Researcher: How does the starting design sit on its target, a type I restriction modification DNA specificity domain protein from Clostridium?

The target sequence is: MDINCETCYLYQIADINLSSRTLKETTEINNSYKLIDESCIDIFKQKIINTKPVGNSNMLYENVNIARKGDIIFSLKQNFIKGELCAALIEEDNILVPNNSFALIIPKNKSKSDDLMFLLKDDYVISQIKPLDTGSNYFNITVKELNNILIPTQT

The starting minibinder, 68 residues long, is: MLSKKEQLKEAKKEFKEAAEPVYAEAHESKKEAREHGHSLEEAREQAQESLHKVLREYFKKVREVLAE

Folding the sequences together gives this model.
């Protein structure tokens, strides 16, 4: 144990994209499910402010995760509009999240979801993404790199 | 004597200054990899590791200021 450690890696306090959260078949979808994309997120409040109907097209929903209340969705394509992190705390169940655009962060302690969202929106998270620039207007982060985000230990 | 608010601002400034060489080195490493058609993975991984060292010192300083 590191007695000077006041930090931890994100993977130590959350799971990202658990396979149990992957949508397996479109027949699992019913009227209670809602879809989101980047336009559904208020980047200042870190909340979902809108949703889209799943629709009745016969499109396959490959690579879609099912978010539940207390999860955090985190954009894998950060552009830092107005200096803000594109992420949101999920406040209801049955939210479908494309995993090619978002990581689904599942806190290991659900009672700490609000605290984790607060920690993730701090300037030091943005600072850890900026060196991942690909030369475009976006800062693409992989799930592996997201797992390795360093955060201060709560308490 | 600086207030806690001023000490936290100084710690953040020190972090930003210490991070600049990491960003610069990451930029050059990615540029070279791109020019040779190589993956950016190693440059990104090294940048993340280097930044973690800077961040640990920043978090340590913040903790010390808040404990006063």
């Amino acid at each position: 144990m590191d007695i000077n450690c006041e930090t931890c890696y994100l993977y130590q306090i959350a799971d990202i994209n658990l396979s149990s959260r992957t949508l397996k078949e479109t027949t699992e979808i019913n009227n209670s499910y809602k879809l989101i994309d980047e336009s559904c997120i208020d980047i200042f409040k870190q909340k979902i402010i809108n949703t889209k109907p799943v629709g009745n097209s016969n499109m396959l929903y490959e690579n879609v995760n099912i978010a539940r209340k207390g999860d955090i969705i985190f954009s894998l394509k950060q552009n830092f509009i107005k200096g803000e992190l594109c992420a949101a705390l999920i406040e209801e169940d049955n939210i479908l999240v494309p995993n090619n655009s978002f990581a689904l962060i599942i806190p290991k302690n659900k009672s700490k979801s609000d605290d984790l969202m607060f920690l993730l929106k701090d300037d030091y998270v943005i600072s850890q993404i900026k060196p991942l620039d690909t030369g475009s207007n976006y800062f693409n982060i992989t799930v592996k790199e997201l797992n390795n985000i360093l955060i201060p230990t709560q308490t | 004597m600086l207030s806690k608010k001023e000490q936290l601002k100084e710690a953040k400034k020190e972090f930003k200054e210490a991070a600049e060489p990491v960003y610069a080195e990451a930029h050059e490493s990615k540029k070279e990899a791109r020019e040779h058609g190589h993956s950016l993975e190693e440059a990104r991984e090294q940048a993340q590791e280097s930044l973690h060292k800077v961040l640990r010192e920043y978090f340590k300083k913040v903790r010390e200021v808040l404990a006063e």

Modeller: Every structure and binding effect here is predicted, and none is measured. The binder lays two helices against the target. On helix 1, K12 and K16 form salt bridges with target D123, F15 and Y23 rest on target S127 and P131, and K30 and R34 hydrogen-bond to the target backbone between P131 and T134. Helix 2 runs from R44, beside target L132 and E145, past L51 and L55 on target Q128, to F59 and R63 near target Y124 and E6. This design is our first template, the one each mutant is built on and compared with until a better one replaces it.

Researcher: What happens with Q48M, F59E and K60R, all on helix 2?

Modeller: They are expected to hurt badly, leaving no reliable binding mode. In the template, Q48 hydrogen-bonds to the backbone of target E145, F59 nestles among target T7, Y124, L150 and P152, and K60 makes no lasting contact. A negative charge in that largely nonpolar patch may be costly, but this mutant cannot separate the three mutations.

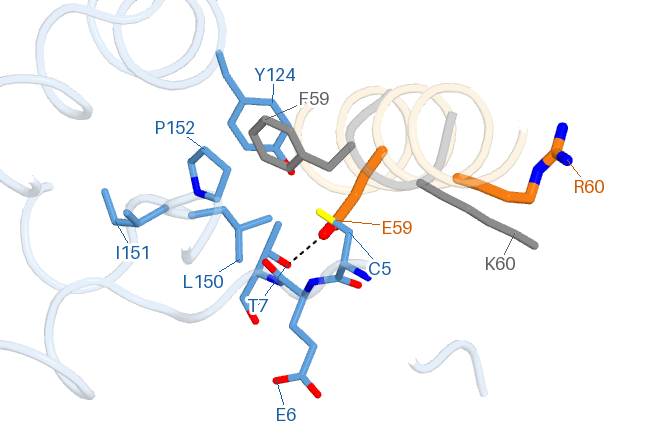
F59E and K60R near target T7, Y124, L150 and P152, with old side chains in gray, new ones in orange and target residues in blue. Here and below, any dashes link polar atoms that lie close in one sampled model; a bond that most other predictions lack is treated as absent in the text.

Researcher: And K16L, on helix 1?

Modeller: It is computed to be about neutral, so the template stays. The salt bridge to target D123 gives way to a glancing contact with target S127. That bridge seems dispensable, perhaps because binder K12 also pairs with D123.

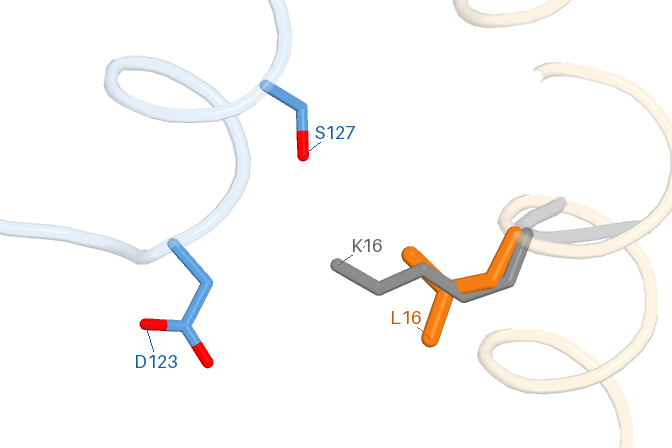
K16L beside target D123 and S127.

Researcher: How about K16R, Q48W and R63Q?

Modeller: This is a far poorer predicted binder, with no dependable placement. Arginine keeps the charge at 16, but R63Q removes the charge that pairs with target E6, and Q48W puts a bulky ring where an amide meets the backbone of target E145. Either could contribute.

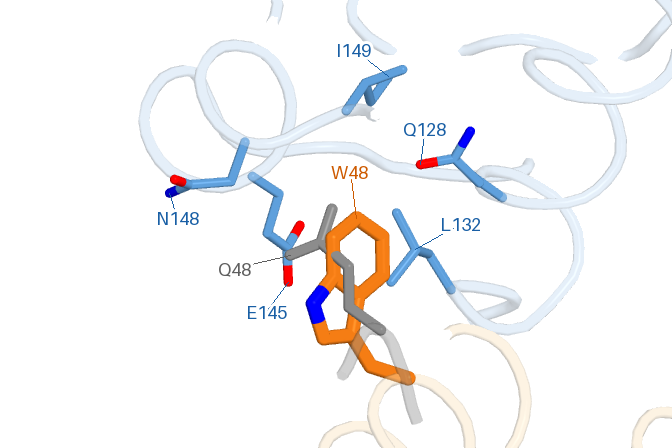
Q48W among target Q128, L132, E145 and N148.

Researcher: What do E41D, L51W and L55I do?

Modeller: Together they are computed to be strongly unfavorable, and the complex becomes uncertain. On the template's helix 2, E41 only grazes target K144, whereas both leucines lie against target Q128 and L51 also meets P131. Reshaping that close fit is a likelier cause than shortening the peripheral acid.

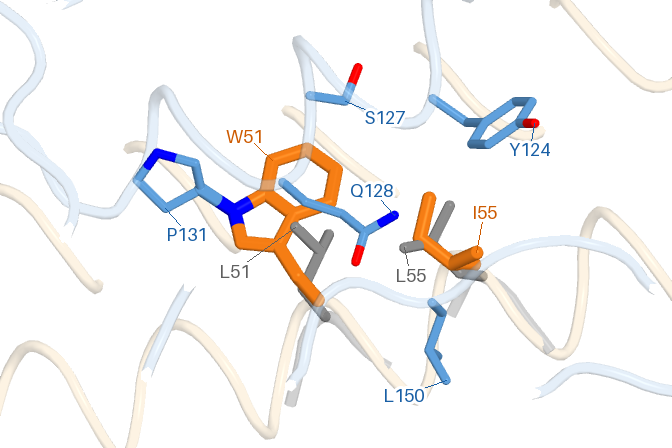
L51W and L55I near target Y124, S127, Q128 and P131.

Researcher: Suppose the mutations are R34V, R44V and R63W.

Modeller: They are expected to hurt greatly, and no clear docking remains. R34 normally hydrogen-bonds to the backbone of target T134. R44 does the same at target L132 and N140 while pairing with E145, and R63 pairs with target E6. Valine side chains cannot make such bonds, and all three charges vanish, so the blame may be shared.

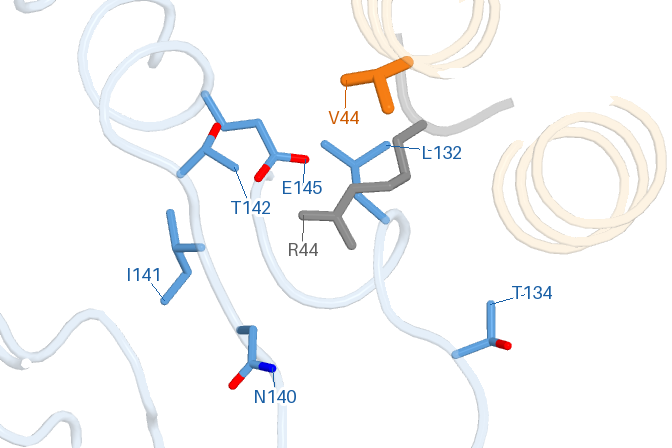
R44V near target L132, T134, N140 and E145.

Researcher: What about R44L alone?

Modeller: That too is a much poorer predicted binder, without a settled position. Leucine could in principle still touch target L132, but it can neither hydrogen-bond to the backbone nor pair with target E145. This suggests that position 44 needs a polar group.

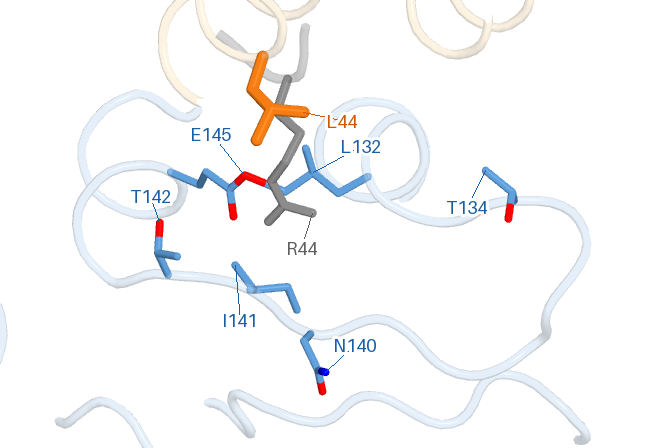
R44L beside target L132, N140 and E145.

Researcher: How does the mutant with E45A, F59I and R63Y fare?

Modeller: It is computed to be unfavorable, though it still docks. A45 gives up a faint contact with target K144. I59 keeps target T7 and Y124 but no longer reaches L150 or P152. Y63 still touches target E6, without the salt bridge, and hydrogen-bonds to the backbone of target Q154, while binder Y58 gains contact with Y124. Apparently the gains do not repay the losses.

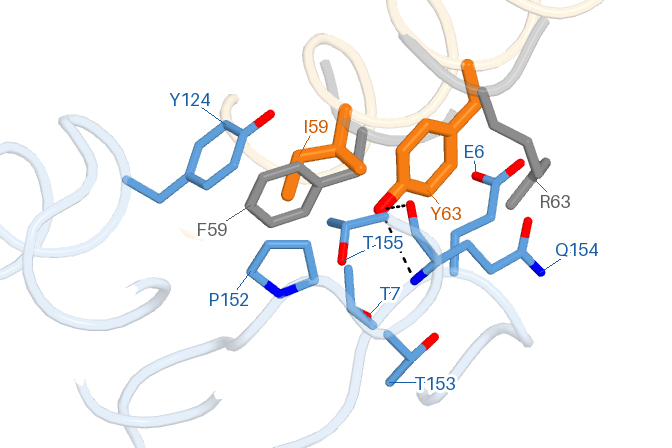
F59I and R63Y with target E6, T7, Y124, P152 and Q154.

Researcher: And L51W by itself?

Modeller: It is expected to hurt severely, with no trustworthy bound arrangement. Leucine fits against Q128 and P131 on a target helix, where tryptophan is probably too large. This mutation alone could account for the earlier result with E41D and L55I, although that does not show those two are harmless.

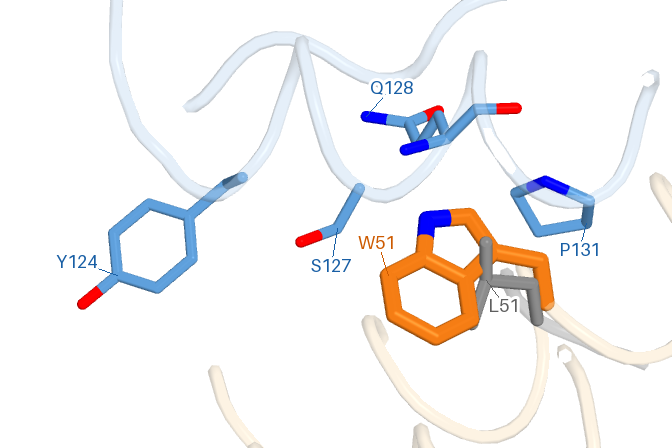
L51W facing target Y124, S127, Q128 and P131.

Researcher: What comes of K16L, L51I and F59Q?

Modeller: This is a better predicted binder, and it becomes the template. L16 lies against target D123, and I51 shifts from target Q128 and P131 to S127 and Q128. Q59 gives up target L150 and P152 but stays against T7 and Y124, adding hydrogen bonds to Y124 and the E6 backbone. An amide can both donate and accept hydrogen bonds, which may suit this polar edge of the patch.

Elsewhere, binder F15 spreads onto target D123 and Y124, and Y23 trades its hydrogen bond to target S127 for packing. Binder H52 and R56 lose their contacts with target Y9 and L150, respectively. K16L alone is neutral, which hints at the other two mutations, but neither is isolated.

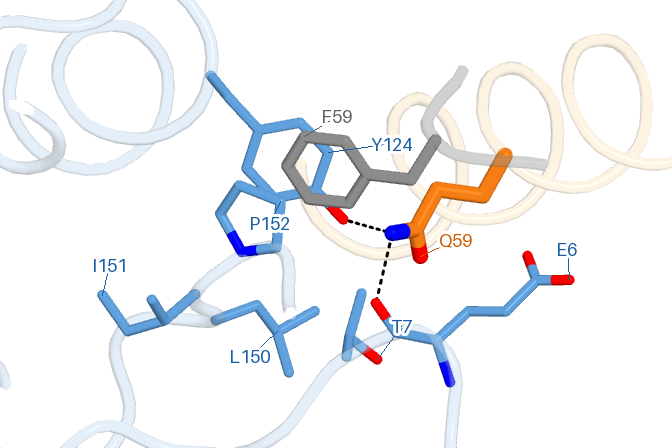
F59Q among target E6, T7, Y124 and L150.

Researcher: On that template, what does R44H do?

Modeller: It is expected to help, and it is carried forward. Histidine keeps the packing and backbone hydrogen bond at target L132, loses the bond to N140, and meets E145 through packing and a hydrogen bond in place of the salt bridge. Binder L40 now reaches target T134 and F139, and A47 reaches target P131, although R56 loses its bond to target Y9 and Q59 leaves target T7. Unlike leucine, histidine preserves polar bonding, and its compactness may let the neighboring residues settle closer.

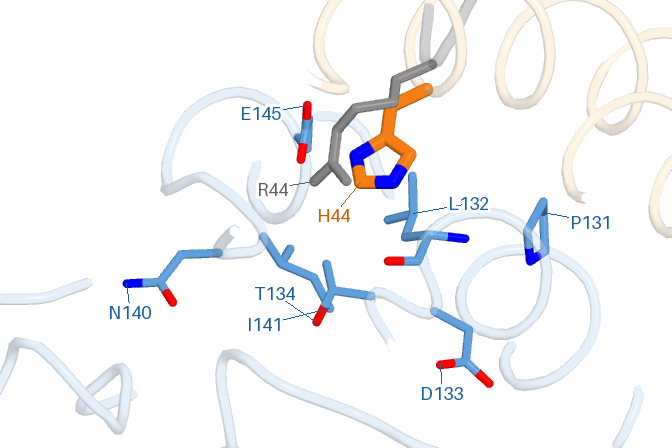
R44H with target P131, L132, T134, N140 and E145.

Researcher: What is the effect of F15A, on helix 1?

Modeller: It is computed to be highly unfavorable, and the binder no longer finds a definite site. The template's ring covers target D123, Y124 and S127. A methyl group cannot span that stretch of helix, so the ring looks like an anchor.

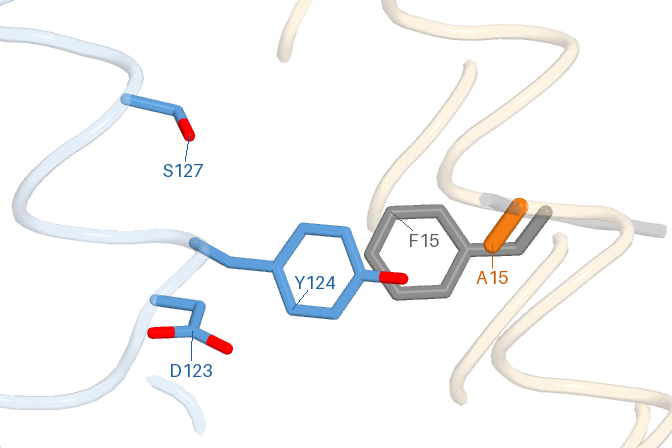
F15A opposite target D123, Y124 and S127.

Researcher: And F15R with I51F and R63E?

Modeller: That mutant is a far poorer predicted binder, with no credible complex. It replaces the same ring with a flexible, charged chain, adds bulk against target S127 and Q128, and reverses the charge at 63, which in this template touches target C5. The first two changes echo damaging single mutations, but their shares are unknown.

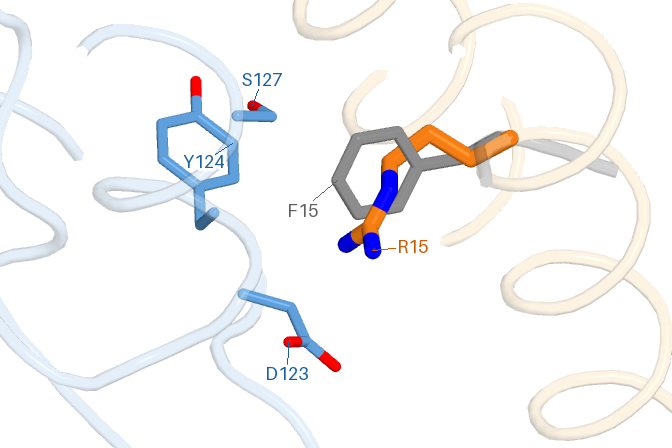
F15R, laid onto the template's pose, near target D123, Y124 and S127.

Researcher: What about E41R?

Modeller: Predicted binding is essentially unchanged, so E41 stays. Glutamate only skims target K144 and E145, whereas arginine forms a salt bridge with E145, touches T142 and hydrogen-bonds to the N140 backbone. The contacts do not explain why this brings no gain.

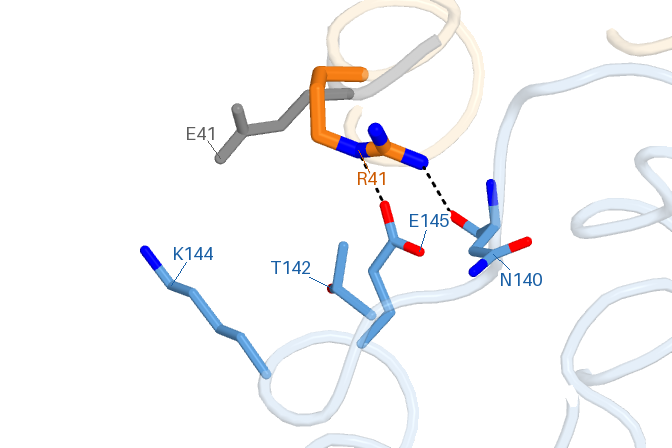
E41R beside target N140, T142, K144 and E145.

Researcher: How does Q48M do on its own?

Modeller: It is expected neither to help nor to hurt, and the template keeps Q48. Glutamine lies against target L132, E145 and N148, hydrogen-bonding to N148 and the E145 backbone. Methionine instead rests on target Q128 and L132, and binder H52 loses its hold on N148. Nonpolar packing may offset the lost bonds. This also casts suspicion on F59E in the first mutant, though the template there differs.

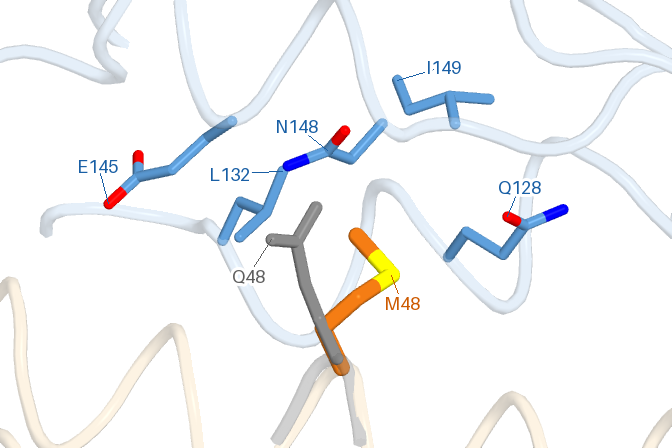
Q48M among target Q128, L132, E145 and N148.

Researcher: What happens with R34Q, Q48N and L55F?

Modeller: The combination is computed to be very unfavorable, leaving the placement unresolved. R34 in the template reaches target F139 and the T134 backbone, Q48 bonds to target E145 and N148, and L55 sits against target Y124 and Q128. The shorter polar side chains may fall short and the ring may crowd the helix, but none is tested alone.

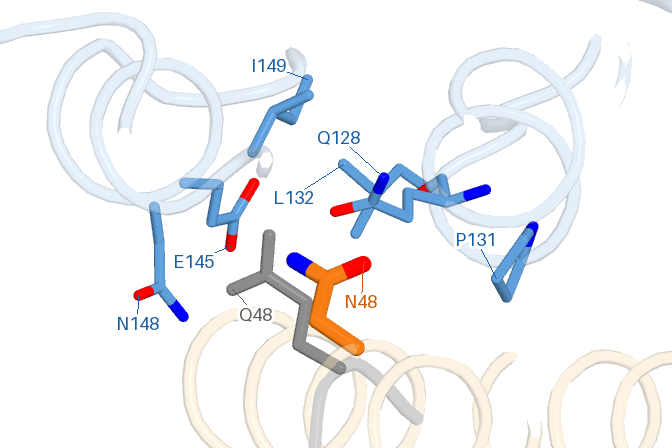
Q48N, laid onto the template's pose, near target L132, E145 and N148.

Researcher: And K30M, on helix 1?

Modeller: It is expected to hurt a great deal, with no convincing binding mode. Lysine's amino group donates hydrogen bonds to the backbone of target P131 and D133. Methionine has a similar shape but no donor, so those bonds appear important.

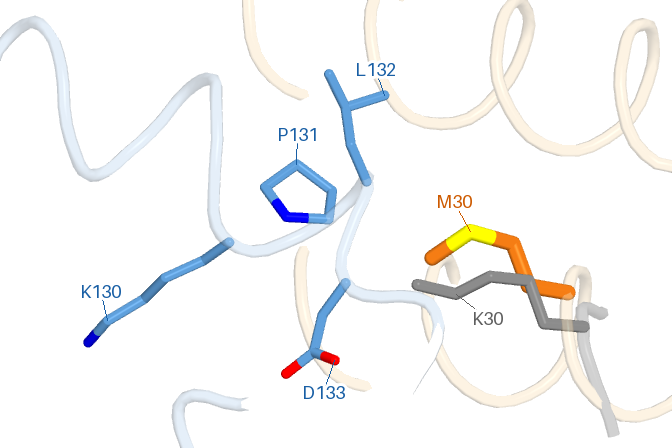
K30M, laid onto the template's pose, near target K130, P131, L132 and D133.

Researcher: Which design comes out best overall?

Modeller: The one carrying K16L, R44H, L51I and F59Q. It is a far better predicted binder than the start, and its interface is modelled with confidence.

Its sequence is: MLSKKEQLKEAKKEFLEAAEPVYAEAHESKKEAREHGHSLEEAHEQAQESIHKVLREYQKKVREVLAE

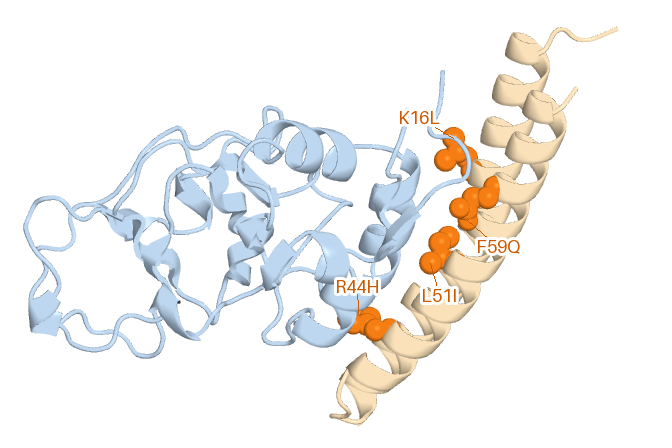
The whole final complex, with the target in pale blue, the binder in pale orange and the side chains that differ from the start as orange spheres.

Researcher: So what does this target want from a binder?

Modeller: The predictions favor close packing along target D123 to L132, with hydrogen bonds to the backbone where that stretch runs into a loop. For packing, they favor a broad ring at binder position 15 and a medium aliphatic side chain at 51, with Y23 and L55 alongside. For hydrogen bonding, they favor lysine at 30 and a donor at 44, where histidine does better than arginine. Glutamine at 59 appears to suit target Y124 and the nearby backbone, though that evidence comes from a combined mutant.

There is latitude for lysine or leucine at 16, glutamate or arginine at 41, and glutamine or methionine at 48. The clearest things to avoid are removing the ring at 15, putting tryptophan at 51, and replacing the donors at 30 or 44 with nonpolar side chains. Less certainly, the predictions also argue against an acid at 59.